The target is Endonuclease VII from Icepovirus.

Target sequence: MQTEAQKRWYEENKEHHREMGRKWAMENPESTSLIKLRHRLKKNYGMTLEEYNRMVESCNNQCQICGHTPDGSKLDTRLCVDHNHETGEVRGLICRRCNLMLGYAIDNPEILTNAIKYLLK

Starting minibinder sequence: GLRELVEELVEGFESEPLKELVSQVGEVIQEYIDESENGQLIEPGATVEELVAELYFEIGEVFDDREDELSEEDLIQVMKAVDELLEEFKEEMQ

Predicted structure:
């Protein structure tokens, strides 16, 4: 049971919220990036931004597999959090490329070992 | 404070999805209060008005995840709760 006034209020209030949020995000791209990171860290890993930053310091901002340091660009912004897909436990920080490699190998060490053997033929 | 208001508002909803949405918005807002108290705001030196604009962005992200699954009537009630939470945030921050 909505009144016409309540529906009008909702549409106007919703538009106000969306407009203010969009304007802020367009004016604050670096902060928007950090907020999105914080949200993903909490949602996917139960991790705070501070905990993530401590992990970055612990590995000297270097991929724990290949040693790559992200250059800060849009395509190479930050190290990815790597986790065990079955347990949810965080394993460490790796670059985007190594993260994709593990994903294509289905986190299976046997596939990776066989790939090494293949390359050494 | 804000935590108490969230609990009060959540009790006013019977639907678990609505309770969860209001709680999620409350958690987002509480993080800003906590970070302000600890000196860990992403935007150090931001005014309360600037933080509210930042919250509009984050709350919008939360709503985008849920909007298609809820009726307009439910969204109206949640939006009223969100506005109350934002007013409480302004009072807590000054």

All structures and mutation effects described here come from computational prediction, not measurement.

What does Glu43Thr do to a binder loop residue that rests against target Ser31 and hydrogen-bonds to it? Predicted binding is much stronger, and this design becomes the parent, the basis for further mutations. Threonine keeps the hydrogen bond, while binder Ile42 gains contact with target Arg38 and binder Glu67 pairs with target Arg18. A shorter, branched side chain may steady the loop.

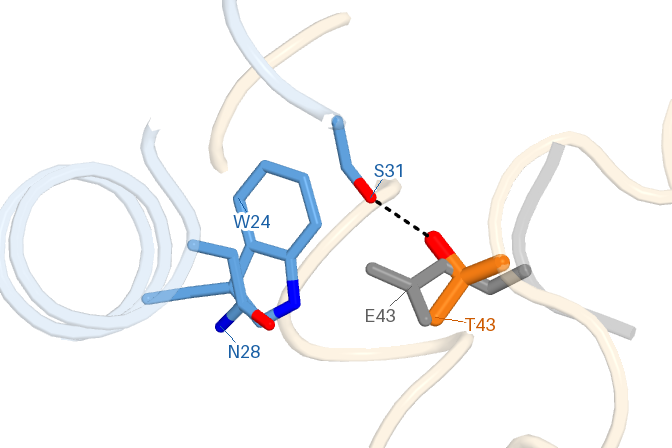
Glu43Thr, with the old side chain in gray, the new one in orange, and target Trp24, Asn28 and Ser31 in blue. Dashes in these pictures mark polar contacts in a single prediction; the text follows the consensus of the predictions, so the two can differ.

Binder Glu54, in helix 3, lies against target Trp24 and Ile35, so how does Glu54Leu fare? The modelled interface deteriorates sharply, and the parent stays. The binder can no longer be placed reliably, which leaves no contacts to explain the result.

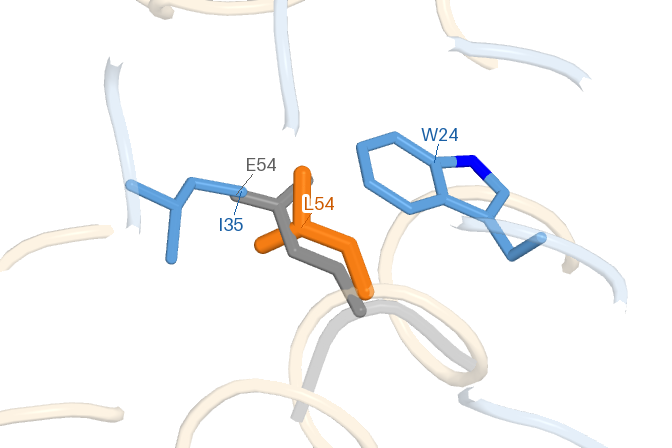
Glu54Leu beside target Trp24 and Ile35.

What happens when Glu31Gln neutralizes a helix 2 residue that forms a salt bridge with target Lys42? The design is more likely to bind, by the model, and becomes the parent. Gln31 lies against target Arg38 instead, and binder Ile42 loses its contact there. Removing a charge near binder Glu27 and Glu35 may ease repulsion within the helix.

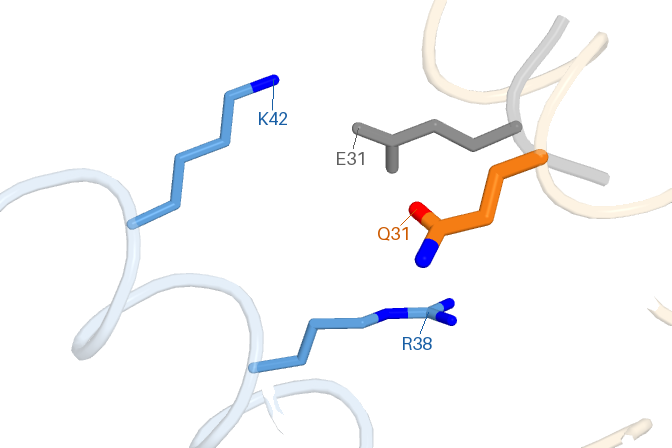
Glu31Gln with target Arg38 and Lys42.

Binder Glu61, in helix 3, only grazes target Lys36 and His39, so what comes of Glu61Leu? The mutation is computed to be highly favorable and is carried forward. Leucine settles against both residues, although binder Ile42 loses touch with target Leu49. Lysine's hydrocarbon stem and histidine's ring probably offer a good surface for a nonpolar side chain.

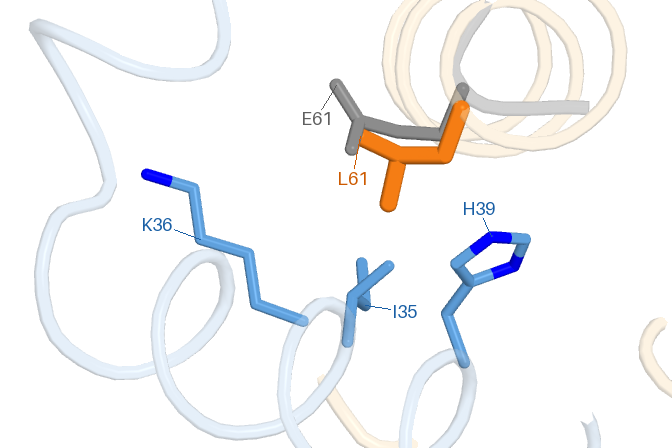
Glu61Leu near target Ile35, Lys36 and His39.

How does Asp83Asn affect a helix 4 position that hydrogen-bonds to target Asn13 and His17? Predicted binding is about the same, and the parent is kept. Asparagine makes both bonds too, suggesting that they do not require a charge.

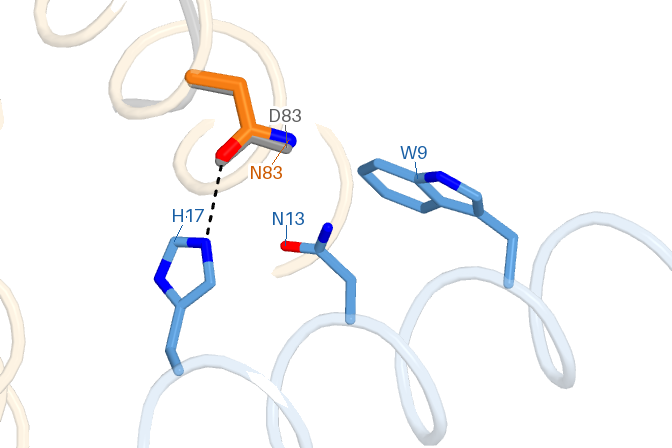
Asp83Asn with target Trp9, Asn13 and His17.

What does Thr43Glu do in this parent, where binder Thr43 hydrogen-bonds to target Ser31? It is disfavored by the calculation, so threonine stays. Glutamate keeps the bond and adds packing against Ser31, so contacts alone do not explain the preference. Its greater flexibility may be the cost.

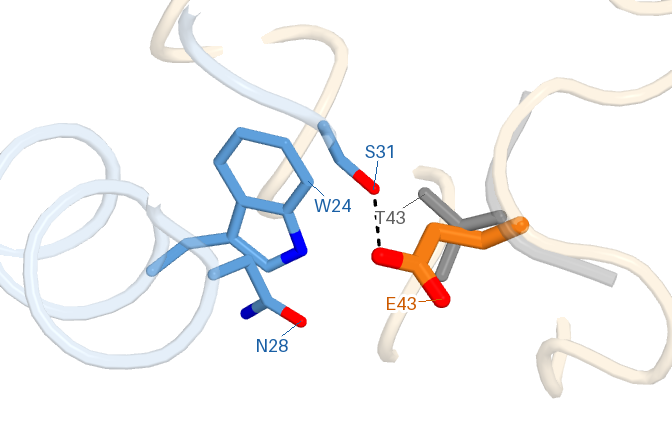
Thr43Glu beside target Trp24, Asn28 and Ser31.

Binder Ile76, in helix 4, touches target Gln2, Lys7, Trp9 and Tyr10, so how does Ile76Leu compare? Predicted binding is weaker, and the mutation is dropped. Leucine reaches only Trp9 and Tyr10. Binder Met79 also trades target Trp9 for Asn13, and binder Asp83 loses its bond to that asparagine. Isoleucine's branching seems to fit this patch better.

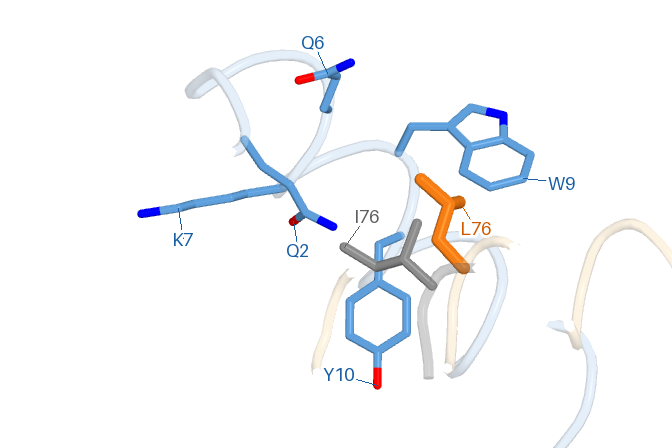
Ile76Leu among target Gln2, Gln6, Lys7, Trp9 and Tyr10.

What follows when Asp64Glu lengthens a helix 3 side chain paired with target Arg18? The calculation is indifferent, and aspartate remains. Glu64 finds no stable partner, and binder Glu67 loses its salt bridge to target Lys14. These ion pairs apparently contribute little.

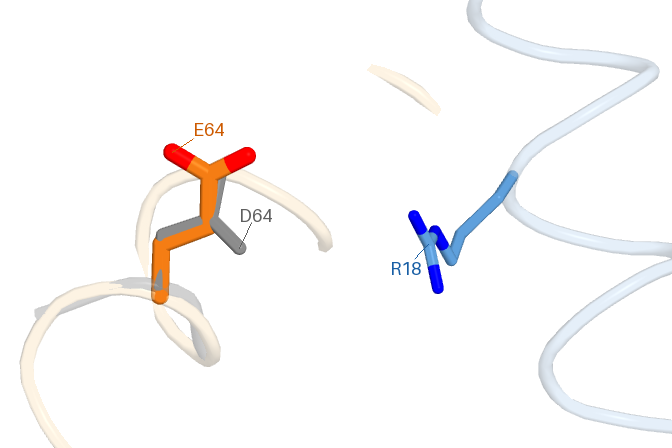
Asp64Glu with target Arg18.

Binder Glu27, in helix 2, forms a salt bridge with target Lys42, so what is the effect of Glu27Tyr? The design is about as likely to bind, by the model, and is not adopted. Tyrosine lies along the same lysine, so packing may make up for the lost charge pair.

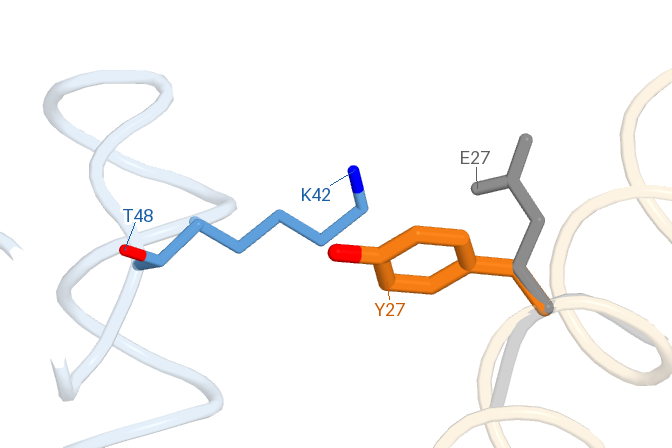
Glu27Tyr near target Lys42 and Thr48.

How does Glu73Ser fare where binder helix 4 meets target Gln2? It is computed to be neutral, leaving the parent in place. Serine hardly reaches Gln2, while binder Ile42 and Met79 pick up target Leu49 and His17, respectively. The contact from position 73 looks dispensable.

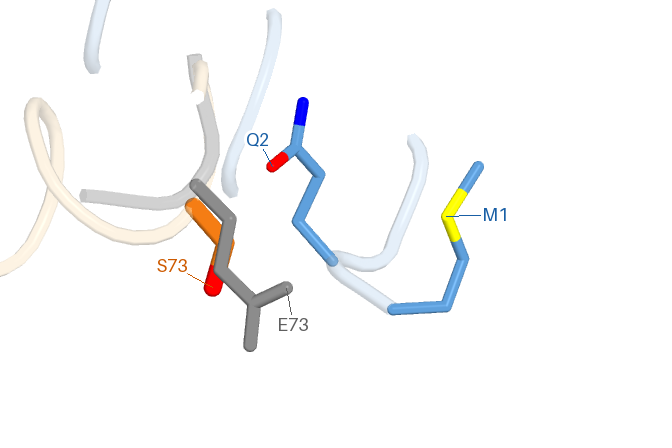
Glu73Ser beside target Met1 and Gln2.

What does Tyr56Met do to a helix 3 position that rests on target His17 and Met20? The modelled interface holds level, and tyrosine stays. Methionine covers the same residues, which suggests that an aromatic ring is optional here.

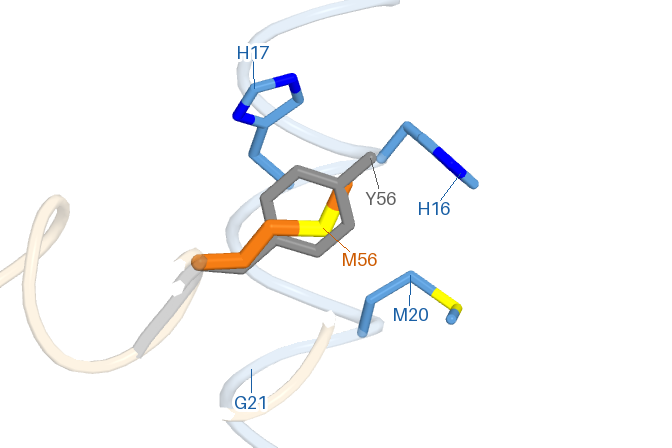
Tyr56Met with target His16, His17, Met20 and Gly21.

Binder Gln31 leans on target Arg38, so what happens with Gln31Met? Predicted binding is essentially unchanged, and glutamine is retained. Methionine also lies against Arg38, so the amide group seems unnecessary for this contact.

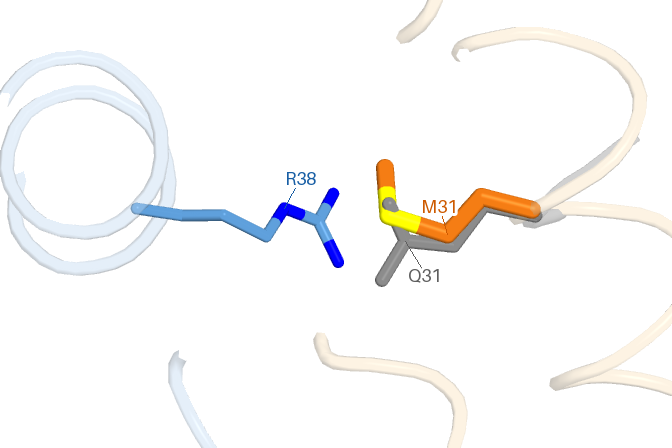
Gln31Met beside target Arg38.

And how does Gln31Leu fare against the same target arginine? The calculation has no clear preference, so the parent stands. Leucine keeps the Arg38 contact. With glutamine, methionine and leucine performing alike, the earlier gain here plausibly came from removing the negative charge.

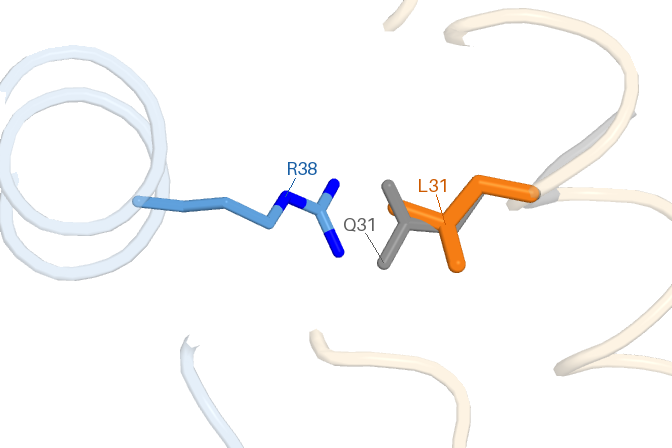
Gln31Leu beside target Arg38.

What if Tyr56Asn puts a small polar group where the binder's ring meets target His17 and Met20? The mutation is computed to be neutral and is not kept. Asparagine touches both and hydrogen-bonds to His17, while binder Ala53 gains contact with Met20. These additions may offset the smaller surface.

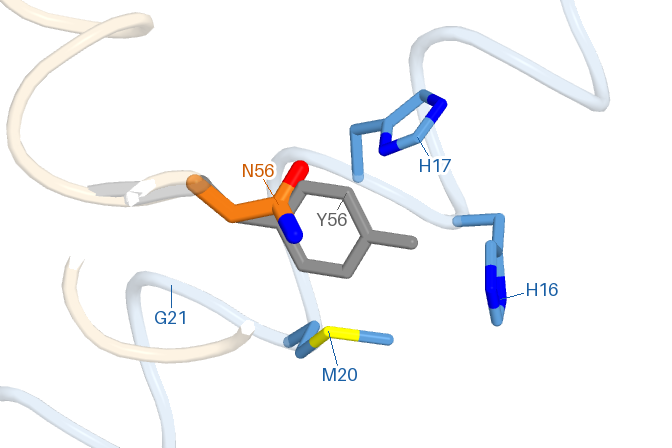
Tyr56Asn with target His16, His17, Met20 and Gly21.

Binder Phe57, in helix 3, sits among target Gly21, Trp24, Ala25, Thr32, Ile35 and Lys36, so what does Phe57Asn do? The design is less likely to bind, by the model, and phenylalanine stays. Asparagine touches only Gly21, probably leaving a largely nonpolar pocket unfilled. New contacts elsewhere, including binder Thr43 and Glu50 with target Trp24, do not make up the difference.

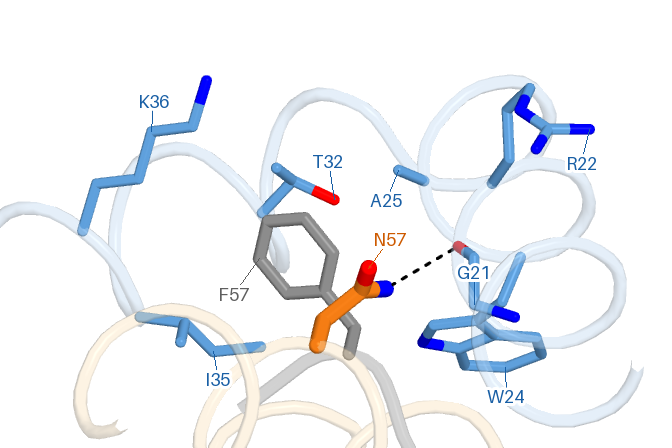
Phe57Asn among target Gly21, Arg22, Trp24, Ala25, Thr32, Ile35 and Lys36.

How does Glu54Ala affect the binder position lying against target Trp24 and Ile35? Predicted binding holds steady, and the parent is unchanged. Alanine keeps only the Trp24 contact. Binder Thr43 also meets that tryptophan, and its hydrogen bond to target Ser31 gives way to a backbone bond from binder Ile42. Since the charge is dispensable, leucine's poor showing at position 54 may reflect its branched bulk.

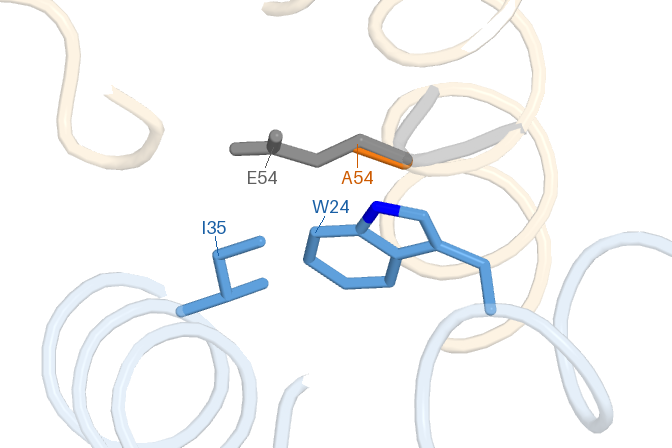
Glu54Ala beside target Trp24 and Ile35.

What happens when Glu73Lys reverses the binder's charge next to target Gln2? The modelled interface is neither better nor worse, and glutamate remains. Lysine touches Gln2 as well, consistent with a peripheral position that tolerates either charge.

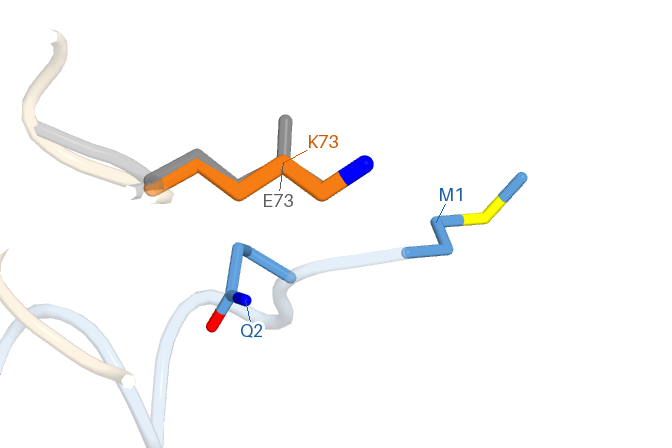
Glu73Lys with target Met1 and Gln2.

Binder Leu61 rests against target Lys36 and His39, so how does Leu61Lys compare? It is computed to be unfavorable, and leucine is kept. Lysine reaches the same residues, while binder Ile76 loses target Lys7. A positive charge probably suits this basic patch poorly, and glutamate's earlier result suggests that a nonpolar group is preferred over either charge.

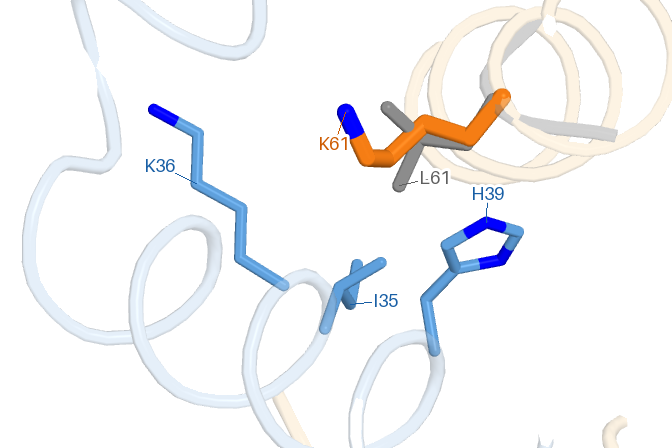
Leu61Lys near target Ile35, Lys36 and His39.

What does Glu58Leu do to a helix 3 residue that touches target Ile35 and forms a salt bridge with target Arg38? Predicted binding is much the same, so the mutation is not adopted. Leucine keeps the Ile35 contact without the bridge, and binder Ile42 replaces binder Gln31 against Arg38. Rearranged packing may compensate for the lost ion pair.

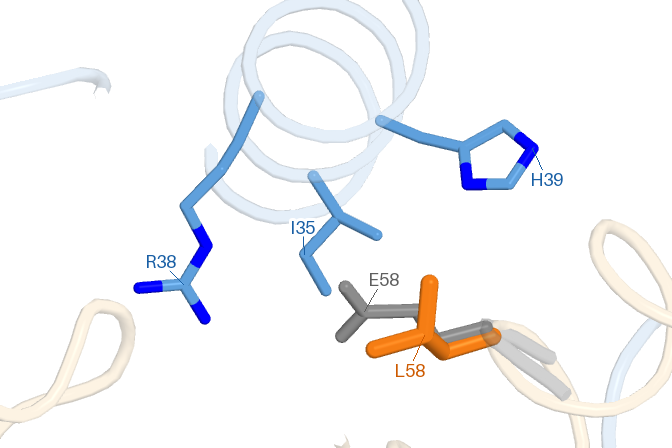
Glu58Leu with target Ile35, Arg38 and His39.

The best design overall is Glu31Gln/Glu43Thr/Glu61Leu, with a confidently modelled interface and much stronger predicted binding than the start.

Final sequence: GLRELVEELVEGFESEPLKELVSQVGEVIQQYIDESENGQLITPGATVEELVAELYFEIGLVFDDREDELSEEDLIQVMKAVDELLEEFKEEMQ

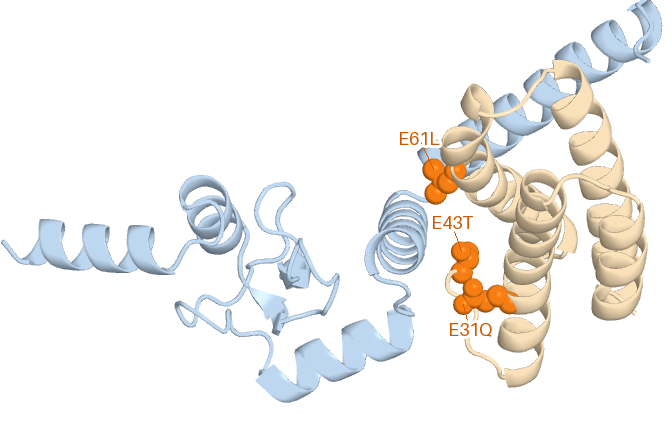
The whole final complex, with the target in pale blue, the binder in pale orange, and the side chains changed by Glu31Gln/Glu43Thr/Glu61Leu as orange spheres.

Against this target, the predictions favor well-fitted nonpolar side chains at three binder positions: a large ring at 57 for the pocket around target Trp24 and Ile35, leucine at 61 against target Lys36 and His39, and isoleucine at 76 beside target Trp9 and Tyr10. They also favor threonine at binder position 43, bonded to target Ser31, and an uncharged residue at binder position 31, against target Arg38.

Binder positions 27, 56, 58, 64, 73 and 83 tolerate the replacements tried, and individual salt bridges appear to matter less than this basic target surface might suggest. The choices to avoid in the binder, by the model, are leucine at 54 or 76, a small polar residue at 57, either charge at 61, and glutamate at 31 or 43.